The target was a response regulator transcription factor from Adlercreutzia.

Target sequence, possibly a single domain: MAAVAVIAIVTLLVLNKREIDERWGLAFLGKRATEEDERSRLAHRCAEVATRGRLTPREGEVLELLAEGKSLSGVASELIIAEGTAKAHTRHIYEKLGINTRQELLDLLMAES

Starting antibody Fv, numbered sequentially along each chain: VH: EVQLLESGGDLIQPGGSLRLSCAASGVDLEDYNVSWVRQAPGKGLEWVSIITIVGFILYADSVKGRFTISRDNSKNTLYLQMHSLRAEDTAVYYCARKEGKPSGFVWGKGTTVTVSS VL: DIVMTQSPSFLSASVGDRVTITCRASQGIDDYLAWYQQKPGKAPKLLIQAASTLHSGVPSRFSGSGSGTEFTLTISSLQPEDFATYYCQQHLSLRLTFGQGTKVEIK

Computed backbone of the complex, before any changes:
Amino acid sequence: MAAVAVIAIVTLLVLNKREIDERWGLAFLGKRATEEDERSRLAHRCAEVATRGRLTPREGEVLELLAEGKSLSGVASELIIAEGTAKAHTRHIYEKLGINTRQELLDLLMAES
Amino acid sequence: EVQLLESGGDLIQPGGSLRLSCAASGVDLEDYNVSWVRQAPGKGLEWVSIITIVGFILYADSVKGRFTISRDNSKNTLYLQMHSLRAEDTAVYYCARKEGKPSGFVWGKGTTVTVSS
Amino acid sequence: DIVMTQSPSFLSASVGDRVTITCRASQGIDDYLAWYQQKPGKAPKLLIQAASTLHSGVPSRFSGSGSGTEFTLTISSLQPEDFATYYCQQHLSLRLTFGQGTKVEIK
């Protein structure tokens, strides 16, 4: 009777500890994995869209920066180009994708295929 | 000359299904945004759905979940698959292709869908 | 959605009259505005693109103006073939919207 109760108590403690460790570890890894998954999905989506829209490699770079939330001045700064050049690339991207607004670009990138 | 020819309109009962086609000539539809627009008898124009150059799709709220737009580039044809049809879906359905950049649309001849008991 | 409002809804006019139709957008649409003409039993025909550019083959008596939220279609000297319904349409948004139409009738 006493040995069975001790085994049951130890078993429950081991199960609870394992569950607690997994829950905390899964929560931490899940947060990191979710953030990495979102960046990977966005990068993959940008590549898919760039291919379908026949974007140039430079336009693909601009697309990725726009998808990350960069302004035209942020794109220009990141790529070390004039703001007018970043604007022209953005206009060409919109033309090739059949859209007119930044919101439409974001909606297109977030849409499931 | 660019032409859009719609077909597949018919008389159908409520709850029925129908597939409309829009065959294009003179251009490749894959290079353009293409839309379905409808007009109920004696009424104005109502946008139904659009598919962009890269396959991004949007629907009017009144048809979302019931209608599916698609494009077959090998046949140069746009489709509208309609399910769960209602009396208020009765209309002439037009295929429209974006003309130029930025600009309006050029239209086909239309095909008539009548949903009646 | 961007709401397009046309004025007037009906217009009675004689051959030779100058006709003006207005279209208002519920938000700025730059020049992403088209005008269409539709005759009974026919598909709409593109008249004006980019608010002010005549589509190929459209008579010069048609003109468009405006940008932002206020737009006009003008027919400088109305002809018998111009009795029709006219629609404005925005295409800034992929969710296209149309004005309710303006029917131009013989007086």

All structures and binding effects described here were predicted by computation, and none was measured.

## Mutant 1

The first replacements were VH isoleucine 53 to glutamine and lysine 101 to histidine. The isoleucine had grazed target residues 95–98, while the lysine formed a salt bridge with target Glu95 but lay near Arg91. The modelled interaction strengthened, making this the current lead. In a shifted pose, VH Gln53 rested against target Leu97 and Gly98, and VH His101 hydrogen-bonded to target Asn100. Closer packing and reduced charge repulsion may both have helped.

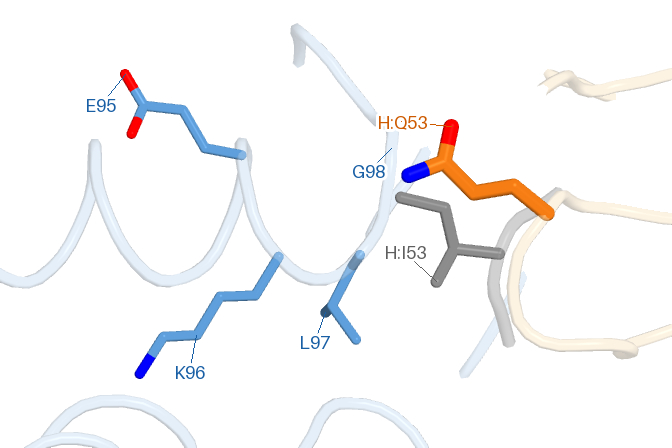
VH isoleucine 53 (gray) to glutamine (orange), beside target Glu95 through Gly98 (blue). In every panel, a dashed line is a polar contact in that particular model; the discussion ignores those that don't recur across predictions.

## Mutant 2

VH leucine 58 to aspartate accompanied VL tyrosine 32 and leucine 92 to histidine. VH Leu58 had touched target Asp107 and Ala111, and both VL residues met target Thr101. Predicted binding weakened. The histidines preserved their positions' contacts, but the aspartate made no lasting one, perhaps repelled by target Asp107.

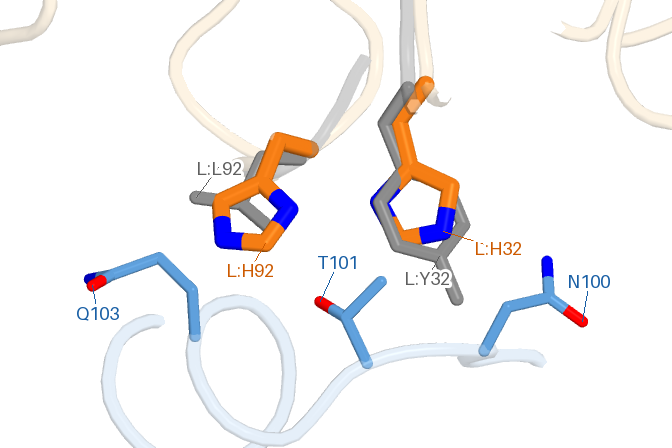
VL tyrosine 32 and leucine 92 to histidine, with target Asn100, Thr101 and Gln103.

## Mutant 3

Next came VH valine 54 to aspartate and phenylalanine 56 to arginine. The valine had contacted target Leu97, and the phenylalanine target Arg45, Glu48, Val49, Arg52 and Leu108. By the model, binding became far less likely. No reliable pose emerged, possibly because burying charges against this partly hydrophobic surface was costly.

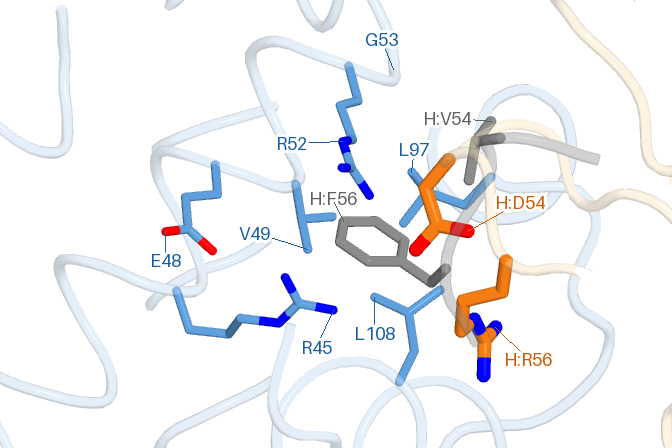
VH valine 54 to aspartate and phenylalanine 56 to arginine, near target Arg52, Leu97 and Leu108.

## Mutant 4

VH phenylalanine 56 to leucine altered the same patch, while VL tyrosine 32 and serine 93, which contacted target Thr101 and Asp107 respectively, both became asparagine. The modelled interaction was much weaker. The pose moved, the leucine settled on target Asp107 and Leu108, and hydrogen bonds to target Arg52 and Thr101 disappeared, plausibly explaining the decline.

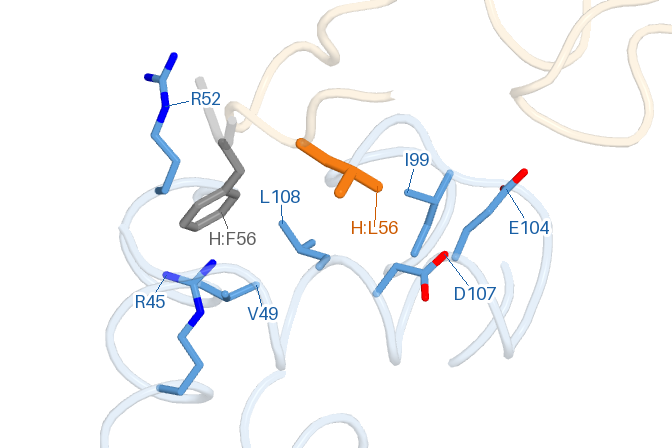
VH phenylalanine 56 to leucine, with target Arg52, Asp107 and Leu108.

## Mutant 5

This mutant combined VH phenylalanine 56 to glutamate, VH histidine 101 to lysine and VL tyrosine 32 to phenylalanine. The old residues had met the target's Val49 patch, Asn100 and Thr101, respectively. Predicted binding fell sharply. The antibody could not be placed with confidence, again suggesting that charge suited VH position 56 poorly.

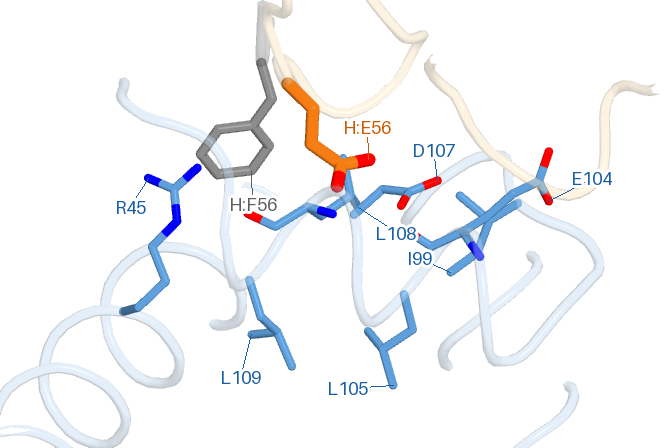
VH phenylalanine 56 to glutamate, overlaid on the current lead's pose near target Arg45, Asp107 and Leu108.

## Mutant 6

VH threonine 52 to glutamine and leucine 58 to isoleucine changed one residue skimming target Leu108 and another resting on target Asp107 and Ala111. The model judged binding much less likely. The isoleucine kept both partners, and the glutamine added a hydrogen bond to the target's Leu97 backbone, so the contacts left the loss unexplained.

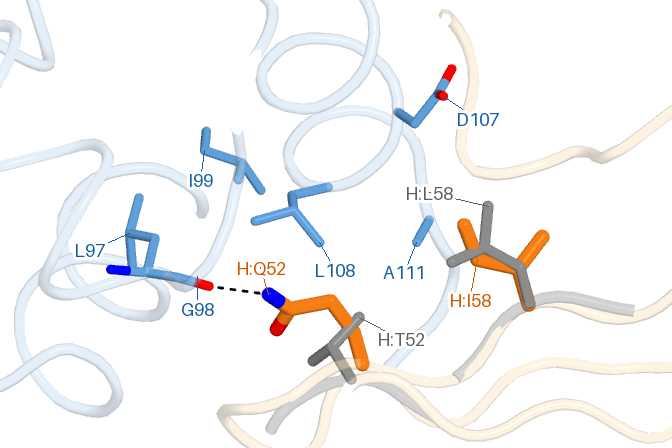
VH threonine 52 to glutamine and leucine 58 to isoleucine, with target Leu97, Asp107, Leu108 and Ala111.

## Mutant 7

The replacements were VH valine 54 to isoleucine, VH isoleucine 57 to threonine and VL leucine 92 to asparagine. On the target, the valine had touched Leu97, the old isoleucine brushed Ala111 and Glu112, and the leucine met Thr101 and Gln103. The modelled interaction grew stronger, and this mutant became the current lead. VH Ile54 additionally reached target Arg52 and Leu108, while VH Thr57 hydrogen-bonded to the target's Glu112 backbone. Either gain could have contributed.

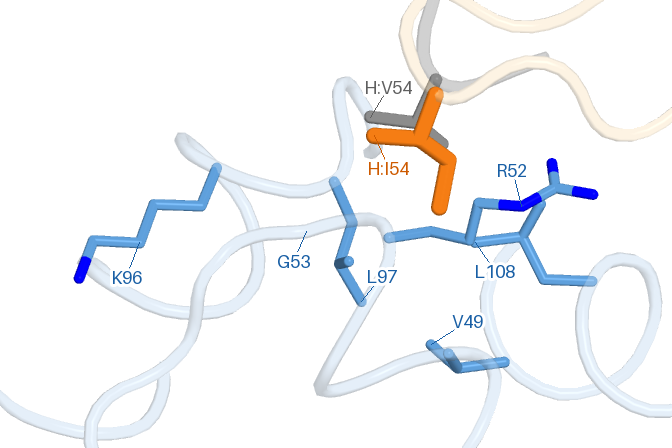
VH valine 54 to isoleucine, among target Arg52, Leu97 and Leu108.

## Mutant 8

VH threonine 57 and leucine 58 were changed to glycine, and VL tyrosine 32 to phenylalanine. The VH pair had engaged target Asp107, Ala111 and Glu112, and the tyrosine target Asn100 and Thr101. Binding was predicted to weaken. Phenylalanine retained the ring's contacts, whereas the glycines gave up packing and hydrogen bonds, the likelier cause.

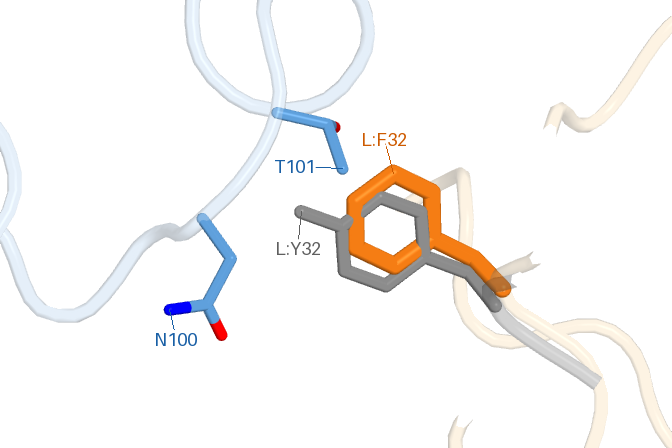
VL tyrosine 32 to phenylalanine, beside target Asn100 and Thr101.

## Mutant 9

VH phenylalanine 56 to tryptophan was paired with VL tyrosine 32 to methionine. The phenylalanine's patch now included target Ala111 and Ser113, and the tyrosine lay against target Asn100 and Thr101. The computed interaction weakened. Tryptophan reached no new partners and methionine lost target Asn100, so extra bulk or lost packing may have been responsible.

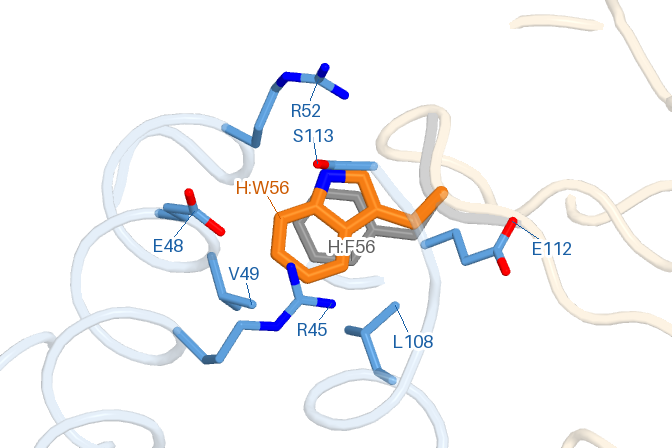
VH phenylalanine 56 to tryptophan, with target Arg45, Val49, Arg52 and Leu108.

## Mutant 10

The same two rings were changed, VH phenylalanine 56 to isoleucine and VL tyrosine 32 to asparagine, along with VH glycine 100 to lysine, at a position lacking stable contact. By the model, binding became more likely, and all three entered the current lead. VH Ile56 touched only target Arg52 and Leu108, and the other two made little or no contact. However, VH Thr57 now hydrogen-bonded to target Ser113, and VH Ser103 to target Asn100, suggesting an indirect benefit.

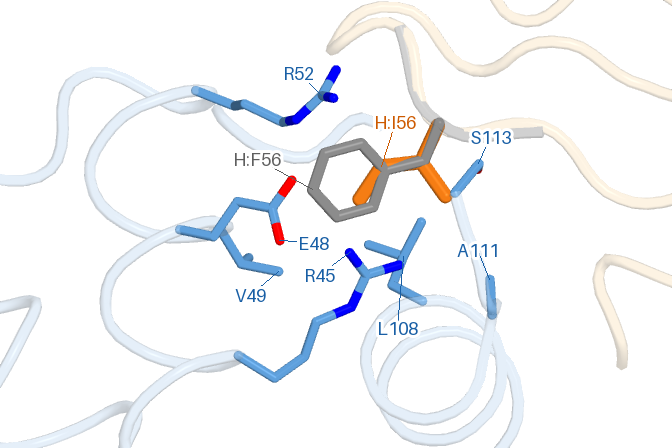
VH phenylalanine 56 to isoleucine, with target Arg52, Leu108 and Ser113.

## Mutant 11

VL asparagine 92 to tyrosine joined VL serine 93 and arginine 95 to histidine. The asparagine's backbone had bonded to target Thr101, and the serine to target Asp107, which the arginine only grazed. Predicted binding was essentially unchanged, and the current lead stood. Both hydrogen bonds survived, and added packing on target Gln103 brought no evident advantage.

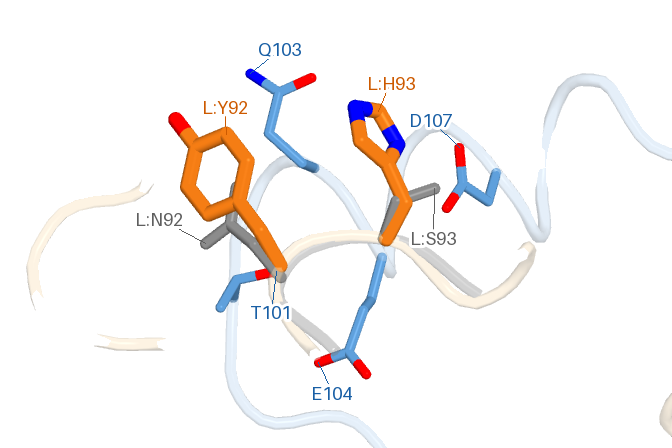
VL asparagine 92 to tyrosine and serine 93 to histidine, with target Thr101, Gln103 and Asp107.

## Mutant 12

VH lysine 98 to glutamine and VL histidine 91 to tyrosine both lay near target Glu104, which formed a salt bridge with the lysine and scarcely met the histidine. The modelled interaction held steady, and neither replacement was kept. Both new residues merely brushed the glutamate, suggesting that the bridge was dispensable.

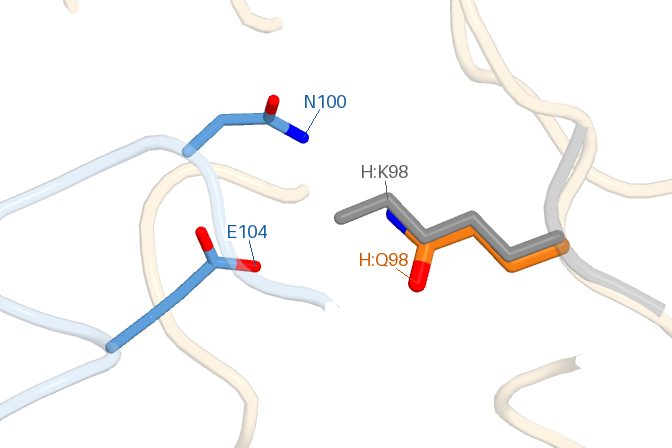
VH lysine 98 to glutamine, near target Asn100 and Glu104.

## Mutant 13

At the same positions beside target Glu104, VH lysine 98 to arginine accompanied VL histidine 91 to tyrosine. The model found binding about as likely as for the current lead, which was retained. Arginine preserved the salt bridge yet fared like glutamine, implying that this charge mattered little.

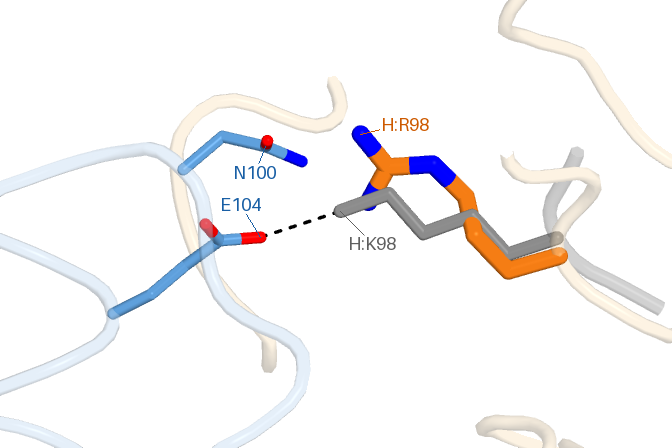
VH lysine 98 to arginine, near target Asn100 and Glu104.

## Mutant 14

This mutant carried VH isoleucine 56 to methionine, VH serine 103 to arginine and VL leucine 94 to methionine. Their target partners had been, respectively, Arg52 and Leu108; Asn100; and Glu104, Asp107 and Leu108. Predicted binding stayed level, leaving the current lead in place. VH Met56 packed more widely and VL Met94 kept its contacts, but lost hydrogen bonds to target Arg52, Asn100 and Ser113 may have offset any gain.

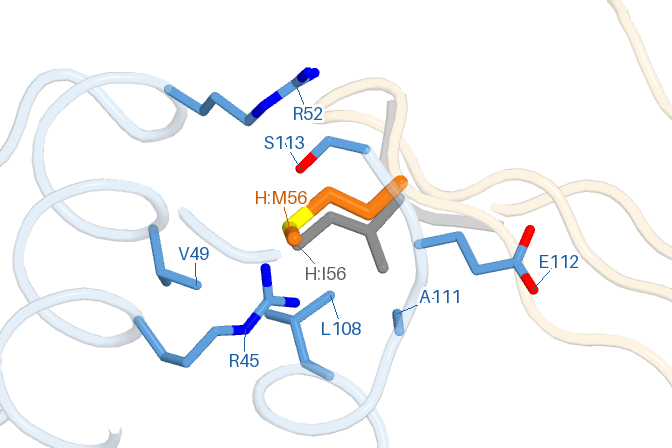
VH isoleucine 56 to methionine, with target Val49, Arg52, Leu108 and Ala111.

## Mutant 15

VH received asparagine 33 to threonine, glutamine 53 to tryptophan and isoleucine 56 to tyrosine. The first two had hydrogen-bonded to the target backbone, at Gly98 and at Glu95 and Lys96, while the isoleucine touched target Arg52 and Leu108. The modelled interaction weakened greatly. The rings packed broadly and tryptophan bonded to target Leu97, but this apparently could not compensate for losing those backbone bonds and others to target Arg52 and Ser113.

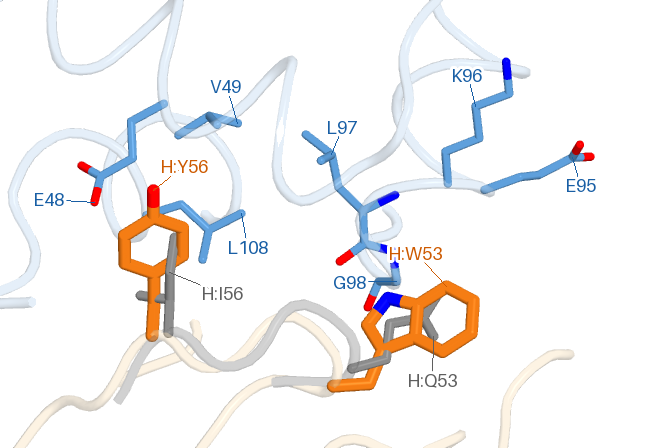
VH glutamine 53 to tryptophan and isoleucine 56 to tyrosine, with target Val49, Lys96, Leu97 and Leu108.

## Mutant 16

VH lysine 98 to glutamine, VH serine 103 to glycine and VL asparagine 92 to tyrosine changed partners of target Glu104, Asn100 and Thr101, respectively. No appreciable change in binding was predicted, and the mutant was set aside. The salt bridge and serine hydrogen bond vanished, so either they contributed little or the tyrosine's packing on target Thr101 and Gln103 compensated.

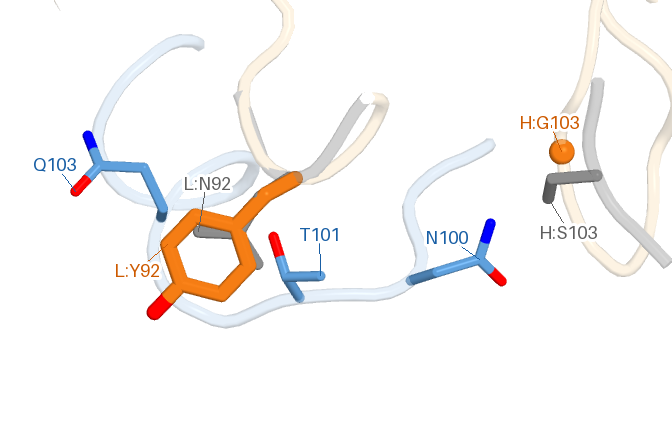
VL asparagine 92 to tyrosine and VH serine 103 to glycine, with target Asn100, Thr101 and Gln103.

## What the predictions favored

Mutant 10, which inherited the replacements of mutants 1 and 7, was the best design and was predicted to be far more likely to bind than the starting antibody.

Final sequence: VH: EVQLLESGGDLIQPGGSLRLSCAASGVDLEDYNVSWVRQAPGKGLEWVSIITQIGITLYADSVKGRFTISRDNSKNTLYLQMHSLRAEDTAVYYCARKEKHPSGFVWGKGTTVTVSS VL: DIVMTQSPSFLSASVGDRVTITCRASQGIDDNLAWYQQKPGKAPKLLIQAASTLHSGVPSRFSGSGSGTEFTLTISSLQPEDFATYYCQQHNSLRLTFGQGTKVEIK

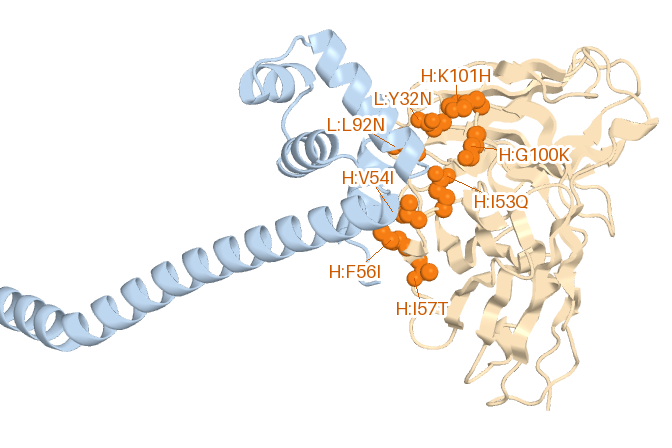
The final complex, with the target pale blue, the antibody pale orange and altered side chains as orange spheres.

The predictions favored an interface centred on the second VH binding loop, although no replacement was tested alone. There, VH Gln53 bonded to the target backbone, and hydrophobic VH Ile54, Ile56 and Leu58 covered target Arg52, Leu97, Leu108 and Ala111. Compact VH Thr52 rested on target Leu108, and polar VH Thr57 bonded to target Ser113. Further hydrogen bonds came from VH Asn33 to target Gly98 and from VL residues 92–94 to target Thr101 and Asp107. Those VL positions tolerated some variation, as did VH 98 and 103.

Mutants were disfavored when they carried charge at VH 54, 56 or 58, tryptophan or tyrosine at VH 56, or any tested replacement of VH Leu58. Even leucine at VH 56 appeared in a much weaker predicted binder, so hydrophobicity alone was no guarantee. Overall, the model preferred moderately sized side chains that left the surrounding backbone hydrogen bonds intact.